# Side-chain swaps in a minibinder against an XRE family regulator

The target is an XRE family transcriptional regulator from Capnocytophaga, possibly just one domain of it. Its binding site spans strands, neighbouring loops and one face of a helix.

Target sequence: MKLQATLYIPENEKDFHIDIYDEKAPDYQIAEIFKKGDKTIIDICNNPNDTHKELDLEEFIKVLTKSYNELNR

Starting minibinder, 82 residues: SRSAARARAEATALVLTFEELDSVLDQMAERSEALGLSERDDKLRLLREILEENFPYVASVPEAIVEFFTAQLLRMFEASQQ

Backbone model:
């Protein structure tokens, strides 16, 4: 599975959020990462229809690490 | 290929993938150094120029949104230079 992450500023927000999704299933958001005070928060989205979704662990670690680093420069 | 999540982000703001972000910050570092820029407004102007050159749709984004996004990118760039 190839993951894509995008940096953006949501409407009515002041800082970047990161949207993580499967490049081949872009309609389904996997997670969103953002700063909340001193904490870096990951909001992990539920899988609809009770199906499990397999992620490449190495790919996921790389995307999470990059996300954390970009938000905590 | 475009996604619903990505289309949602573009409808409300500028969006960059990590590859695009890295490219923009690398270009900013290289060109800012070459030009010897020190003033914030000059850096903002250059960063906006880089965005418009690399992402044609930026020319159609409302000015206030581009200015705010660019200011946040400059903050990110300045933190990486420390």
């Amino acid at each position: 599975m190839k993951l894509q992450a995008t940096l953006y500023i949501p409407e009515n927000e002041k800082d970047f959020h990161i949207d993580i999704y499967d490049e081949k299933a872009p309609d389904y958001q996997i997670a969103e990462i953002f700063k909340k005070g001193d904490k870096t928060i990951i909001d992990i989205c539920n899988n609809p229809n009770d199906t499990h979704k397999e992620l490449d662990l190495e790919e996921f670690i790389k995307v999470l690490t990059k996300s954390y680093n970009e938000l905590n420069r | 290929s475009r996604s619903a999540a990505r289309a949602r982000a573009e409808a409300t703001a500028l969006v960059l993938t990590f590859e695009e972000l890295d490219s923009v910050l690398d270009q900013m570092a290289e060109r800012s150094e070459a030009l010897g820029l020190s003033e914030r407004d000059d850096k903002l102007r250059l960063l906006r120029e880089i965005l418009e050159e690399n992402f044609p749709y930026v020319a159609s984004v409302p000015e206030a949104i581009v200015e705010f996004f660019t200011a946040q990118l400059l903050r990110m760039f300045e933190a990486s230079q420390q």

The binder meets this site mainly through helix 2, the loop before it, and helix 5. Each round makes one or more swaps in the best design so far, the incumbent. All structures and binding outcomes here come from computer predictions, not measurements.

## Round 1: What does L16Y do to the loop?

The binder's Leu16 forms a backbone-to-backbone hydrogen bond with Leu7 in a target strand. With tyrosine here, predicted binding is greatly reduced, and the starting design stays.

The variant cannot be placed reliably on the target. One possibility is that the bulky ring keeps the loop from lining up with the strand.

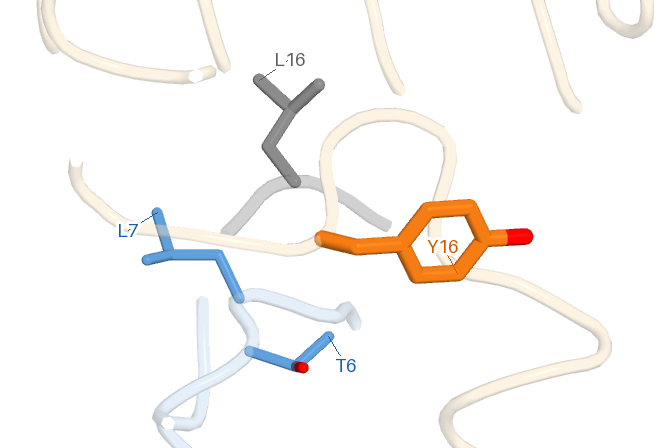
Close-up of L16Y near target Thr6 and Leu7, with the old side chain in gray, the new one in orange and target residues in blue. Throughout, dashed lines are the polar contacts of just the one model drawn; the discussion ignores those that don't recur across predictions.

## Round 2: How does V15M fare next door?

Val15, in the same binder loop, rests against target Tyr8. Methionine leaves predicted binding essentially unchanged and is not kept.

Met15 lies against target Thr6 instead, and binder Gln72 gains a hydrogen bond to the backbone of target Lys14. The changes appear to balance out.

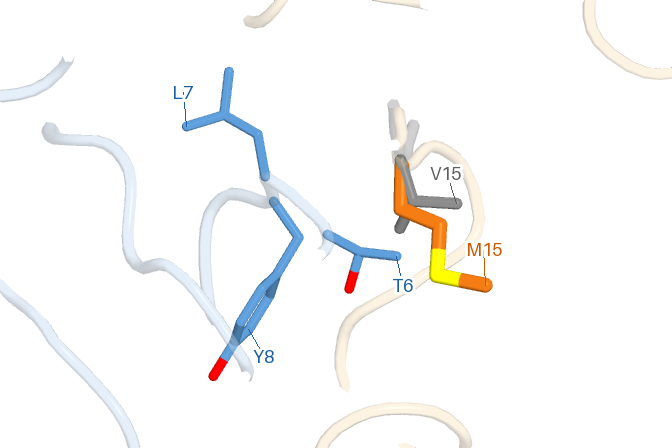
V15M beside target Thr6, Leu7 and Tyr8.

## Round 3: What happens with F18L in helix 2?

The binder's Phe18 sits between target strand residues Ala5 and Ile18 and target helix residues Lys66 and Ser67. Leucine comes out far ahead in the prediction, giving a new incumbent.

Leu18 keeps those partners, reaches target Glu70 and forms a backbone hydrogen bond with Ala5. Target Arg73 loses contact with binder Ala79 but gains a salt bridge from Asp22 and packing from Leu25, while binder Gln72 bonds to the target's Lys14 backbone. The smaller side chain probably lets helix 2 settle more snugly.

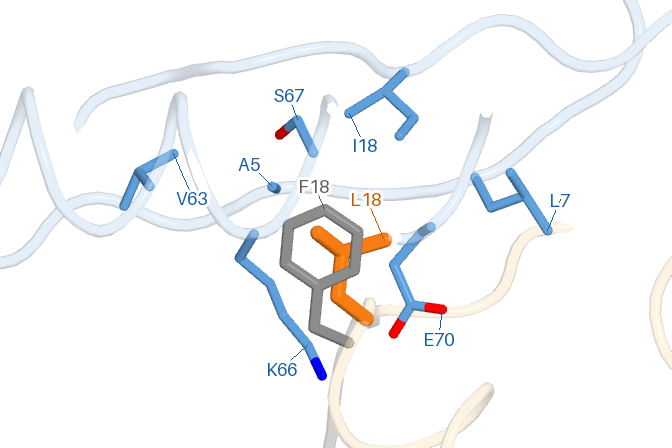
F18L among target Ala5, Leu7, Ile18, Val63, Lys66, Ser67 and Glu70.

## Round 4: How does the loop respond to L16S?

Binder Leu16, backbone partner of target Leu7, now becomes a small, polar serine. This variant is expected to be a much weaker binder and is dropped.

Again, no dependable bound structure emerges. Since both tyrosine and serine fare badly, leucine's shape and hydrophobicity may be what holds the loop in position.

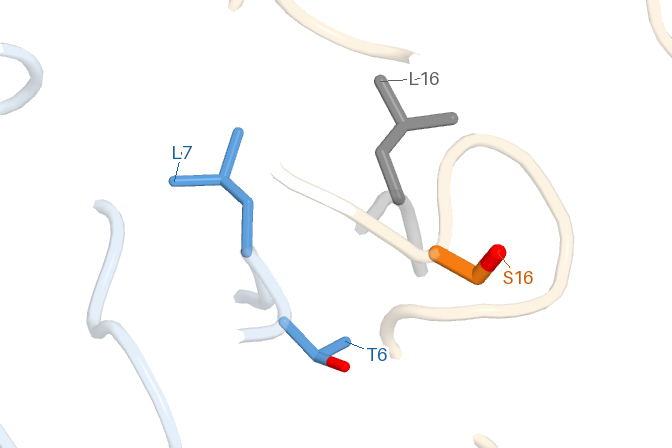
L16S next to target Thr6 and Leu7.

## Round 5: What comes of D22H+M76Q?

In binder helix 2, Asp22 forms salt bridges with target Lys66 and Arg73, close to the like-charged Glu70. In helix 5, Met76 leans on target Phe16 and Arg73. The pair comes out far behind in the prediction, so the incumbent stands.

His22 hydrogen-bonds to target Glu70, and Gln76 keeps methionine's partners while bonding to the Glu70 backbone. The salt bridges vanish, however, as do the contacts of binder Leu18, Leu25 and Gln72 with target Ile18, Arg73 and Lys14, respectively. The new bonds seem poor compensation, though neither swap can be blamed alone.

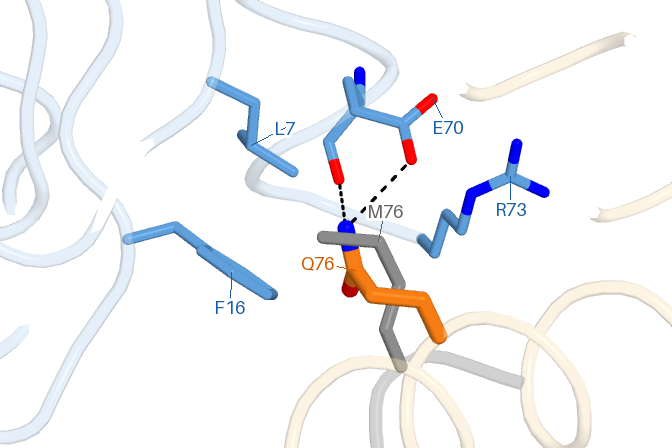
M76Q with target Leu7, Phe16, Glu70 and Arg73.

## Round 6: Does R6L matter in helix 1?

In the incumbent, Arg6 only grazes target Pro26 and Asp27. Predicted binding is about the same with leucine, so arginine stays.

Leu6 brushes target Gln29 and Glu32 instead. Neither side chain engages firmly, which likely explains the tolerance.

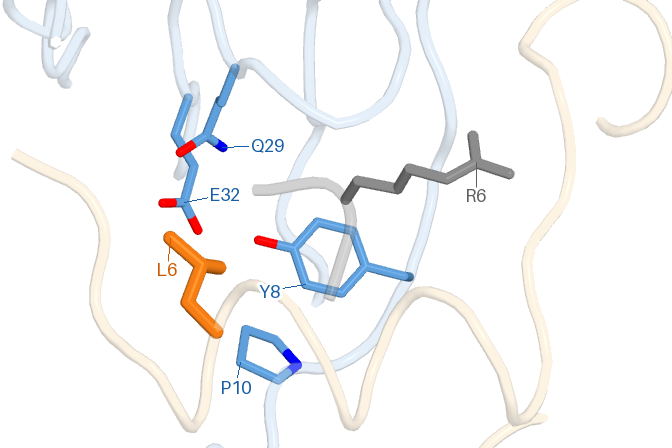
R6L near target Tyr8, Pro10, Gln29 and Glu32, with the old binder laid onto the new pose.

## Round 7: What is the effect of F68H in helix 5?

The binder's Phe68 lies against target loop residues Ile9 and Lys14. Histidine is expected to enhance affinity and joins the incumbent.

His68 preserves both contacts and adds a hydrogen bond to the Lys14 backbone. A ring with polar atoms seems to suit this spot, since it can cover nonpolar surface while pairing with an exposed backbone group.

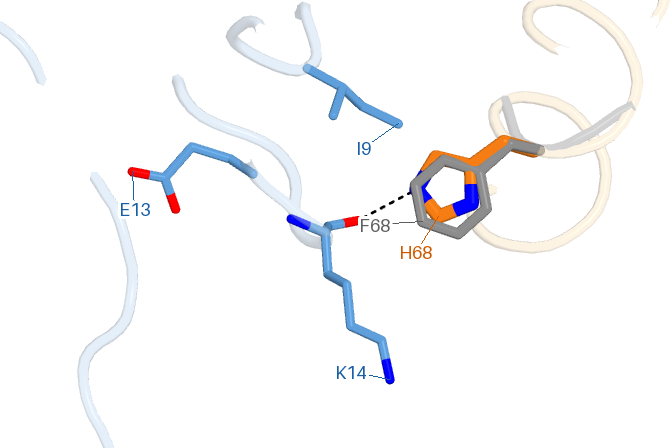
F68H against target Ile9, Glu13 and Lys14.

## Round 8: Where does R2I+M76E land?

Arg2 in binder helix 1 skims target Asp27, Tyr28 and Pro48, while binder Met76 contacts target Phe16 and Arg73. Predicted binding is sharply reduced, and both swaps are discarded.

Ile2 makes no lasting contact. Glu76 keeps the packing and forms a salt bridge with target Arg73, but sits near the target's negative Glu70. Binder Asp22 and Leu25 both lose hold of Arg73. Charge repulsion and competition for that arginine are plausible causes, although R2I may contribute.

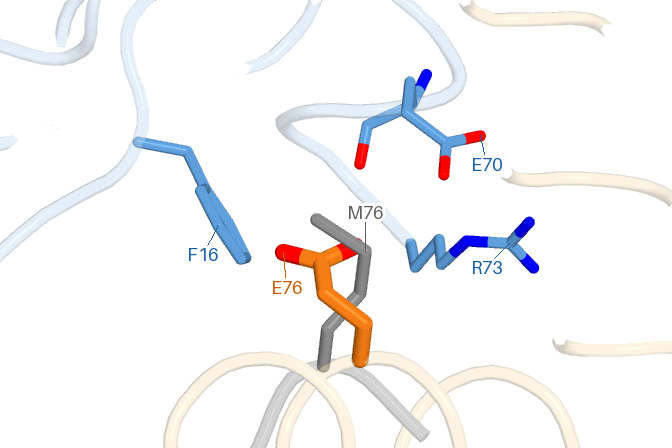
M76E alongside target Phe16, Glu70 and Arg73.

## Round 9: How does D22W suit the target helix?

This swap replaces binder Asp22, which bridges target Lys66 and Arg73, with a large aromatic residue. It is expected to reduce affinity severely, so aspartate remains.

Trp22 rests on target Lys66 and Glu70 and hydrogen-bonds to the latter. Binder Leu18 loses its Glu70 contact, while binder Ala79 reaches Arg73. As round 5 hints, pairing with the positive charges appears to be worth more than a hydrogen bond to Glu70.

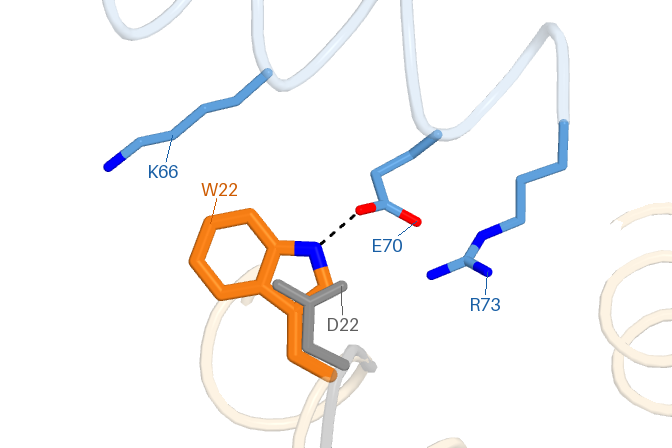
D22W facing target Lys66, Glu70 and Arg73.

## Round 10: What follows from R8A+L18F?

Arg8 in binder helix 1 lightly touches target Tyr8 and Glu32, and binder Leu18 fills the pocket between the target's strands and helix. The variant comes out behind in the prediction and is set aside.

Ala8 has no stable partner. Phe18 retains leucine's contacts, even the backbone bond to target Ala5, but binder Asp22 and Leu25 disengage from target Arg73. This mirrors round 3, suggesting that leucine's advantage lies in how the rest of helix 2 sits. An effect of R8A cannot be excluded.

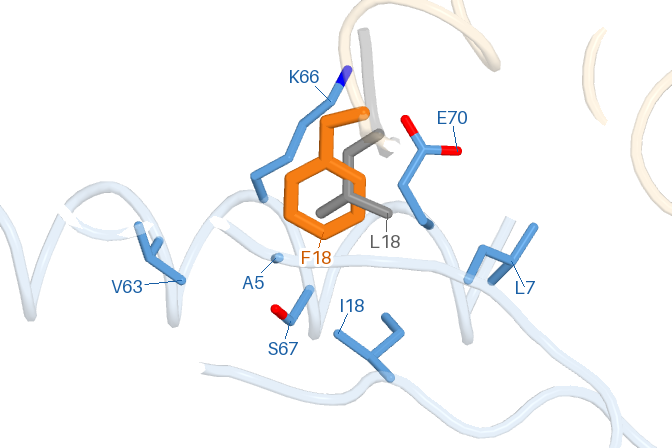
L18F surrounded by target Ala5, Leu7, Ile18, Val63, Lys66, Ser67 and Glu70.

## Round 11: What does L14V+R75D change?

Leu14 in the binder loop just brushes target Leu7 and Tyr8, and Arg75 in helix 5 has no persistent target contact. Predicted binding is improved, and both swaps enter the incumbent.

Val14 remains marginal and Asp75 unengaged, but the binder shifts on the target. Its Ser1 backbone now hydrogen-bonds to target Asp19, and its Val15 settles against target Tyr8. The benefit looks indirect and cannot be assigned to either swap.

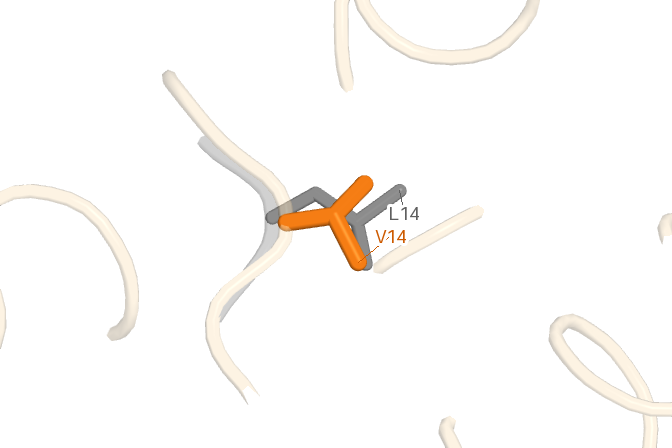
L14V, with no target residue close enough to be drawn.

## Round 12: How does helix 5 take A64P?

The binder's Ala64 has no regular partner on the target. Proline leaves predicted binding roughly unchanged and is not adopted.

Pro64 is similarly unengaged. Proline often disrupts helices, and the contacts do not explain why it is tolerated here.

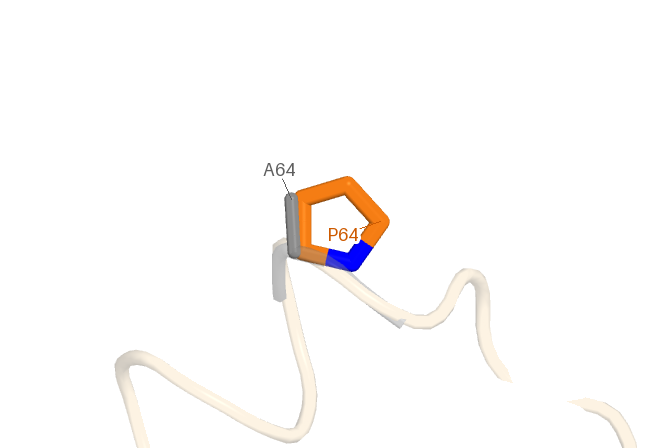
A64P, with no target residue within drawing range.

## Round 13: How does H68Y compare?

Binder His68 touches target Ile9 and Lys14 and hydrogen-bonds to the Lys14 backbone. Tyrosine comes out about level in the prediction, so histidine stays.

Tyr68 reproduces those interactions. Elsewhere, binder Ser3 and Arg6 engage target Asp27, while binder Ser1 and Gln72 lose hydrogen bonds to target Asp19 and Asp15, respectively. The tie supports the idea that this position prefers a ring capable of hydrogen bonding.

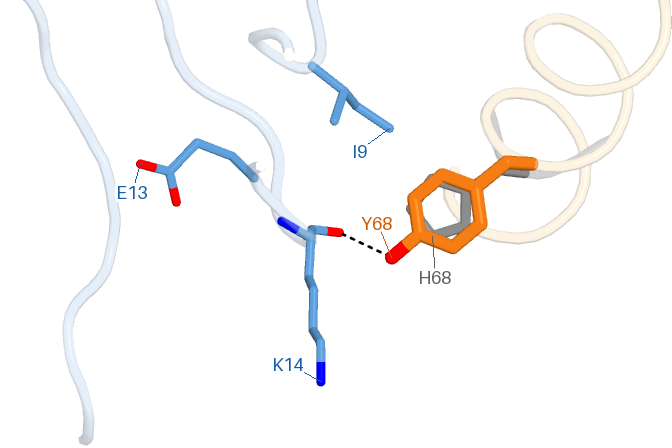
H68Y beside target Ile9, Glu13 and Lys14.

## Round 14: Does I65T make a difference?

Ile65 in binder helix 5 makes no sustained contact with the target. With threonine, predicted binding is effectively unchanged, and the incumbent holds.

Thr65 finds no partner either, so the added polarity probably goes unfelt at the interface.

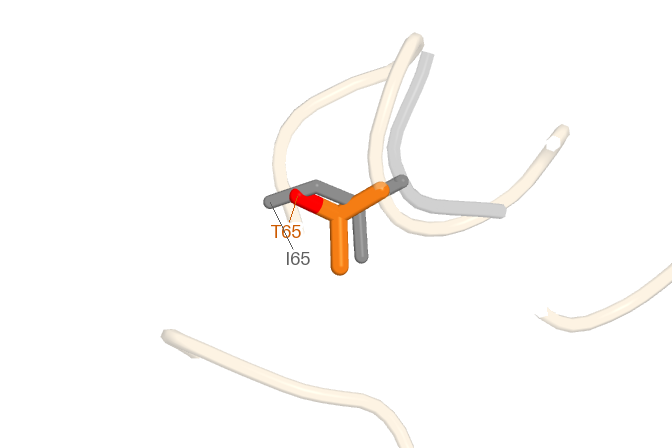
I65T, with no target residue near enough to show.

## Round 15: What about reversing a charge with E33R?

Glu33 in binder helix 2 does not consistently touch the target. Arginine is expected to leave affinity much the same and is not carried forward.

Arg33 also stays out of contact. Its charge presumably matters little without a target partner.

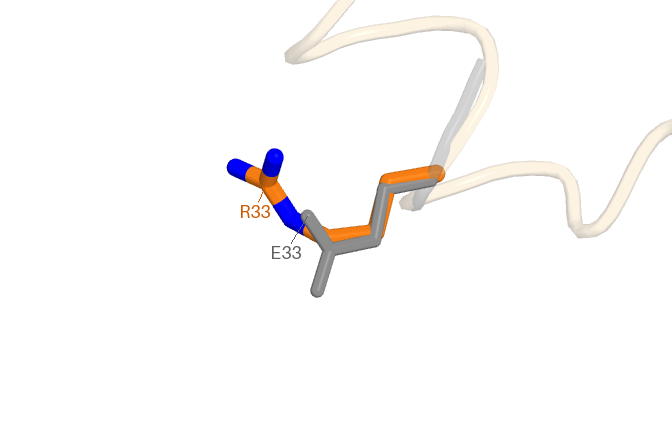
E33R, with no target residue close enough to appear.

## Round 16: How do L18F+H68N act together?

Binder Leu18 occupies the pocket around target Ala5 and Ile18, while binder His68 holds target Ile9 and Lys14. The combination is expected to be a far weaker binder and is rejected.

Phe18 still packs but lacks the backbone bond to Ala5, and Asn68 only grazes target Ile9, Glu13 and Lys14. Binder Ser1, Val15 and Asp22 lose their links to target Asp19, Tyr8 and Arg73, respectively. Phenylalanine is already disfavored at 18, and asparagine may be too small to replace a ring, but their shares cannot be separated.

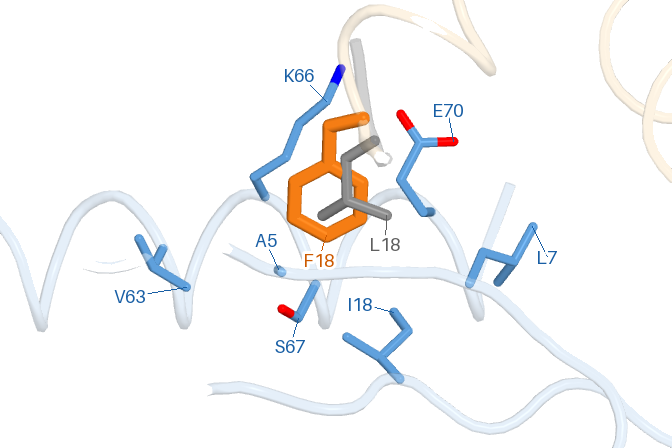
L18F amid target Ala5, Leu7, Ile18, Val63, Lys66, Ser67 and Glu70.

## Round 17: What does Q72R do at the target loop?

Gln72 in binder helix 5 rests on target Ile9 and Phe16 and hydrogen-bonds to the target's Asp15 and Lys14 backbone. Predicted binding is about unchanged with arginine, so glutamine stays.

Arg72 keeps the packing and exchanges those hydrogen bonds for a salt bridge with Asp15, while binder Ser1 loses its backbone bond to target Asp19. The trade appears even.

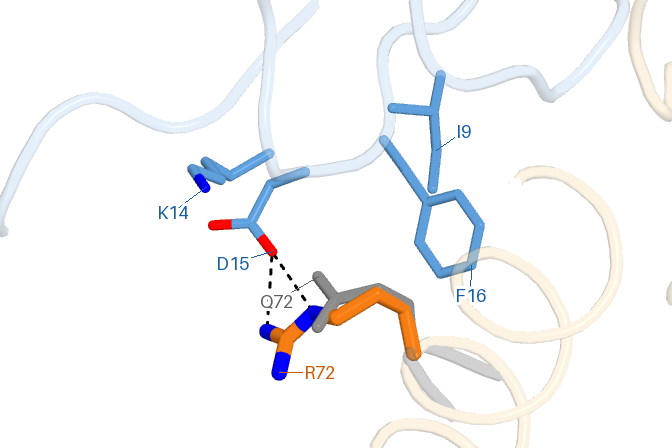
Q72R with target Ile9, Lys14, Asp15 and Phe16.

## The top-ranked design

The best variant is the incumbent from round 11, carrying L14V+F18L+F68H+R75D. It comes out far ahead of the start in the prediction, with a confidently modelled interface.

Its sequence: SRSAARARAEATAVVLTLEELDSVLDQMAERSEALGLSERDDKLRLLREILEENFPYVASVPEAIVEHFTAQLLDMFEASQQ

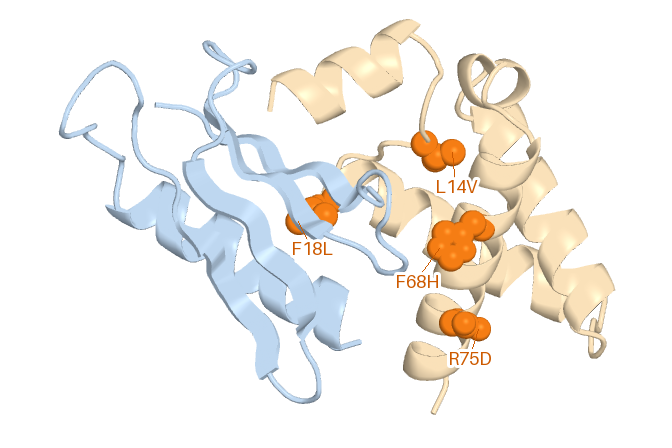
The whole final complex, with the target in pale blue, the binder in pale orange and side chains that differ from the start as orange spheres.

## What this target wants from a binder

Along the target strand, the predictions favor leucine at binder positions 16 and 18, whose backbones pair with target Leu7 and Ala5. Leu18 also fills the pocket beside the target helix, where a negative side chain at binder position 22 can bridge target Lys66 and Arg73.

In binder helix 5, they favor a hydrogen-bonding ring at 68, histidine or tyrosine, and accept glutamine or arginine at 72. The binder's nonpolar Phe69, Leu73 and Met76 cover target Phe16, though none is varied on its own. Val14 and Asp75 are favored as a pair, while the swaps at binder positions 6, 15, 33, 64 and 65 make little predicted difference.

The predictions argue against tyrosine or serine at binder position 16, phenylalanine at 18 and giving up the aspartate at 22. Glutamine or glutamate at 76 and asparagine at 68 also look risky, although that evidence comes only from combined swaps.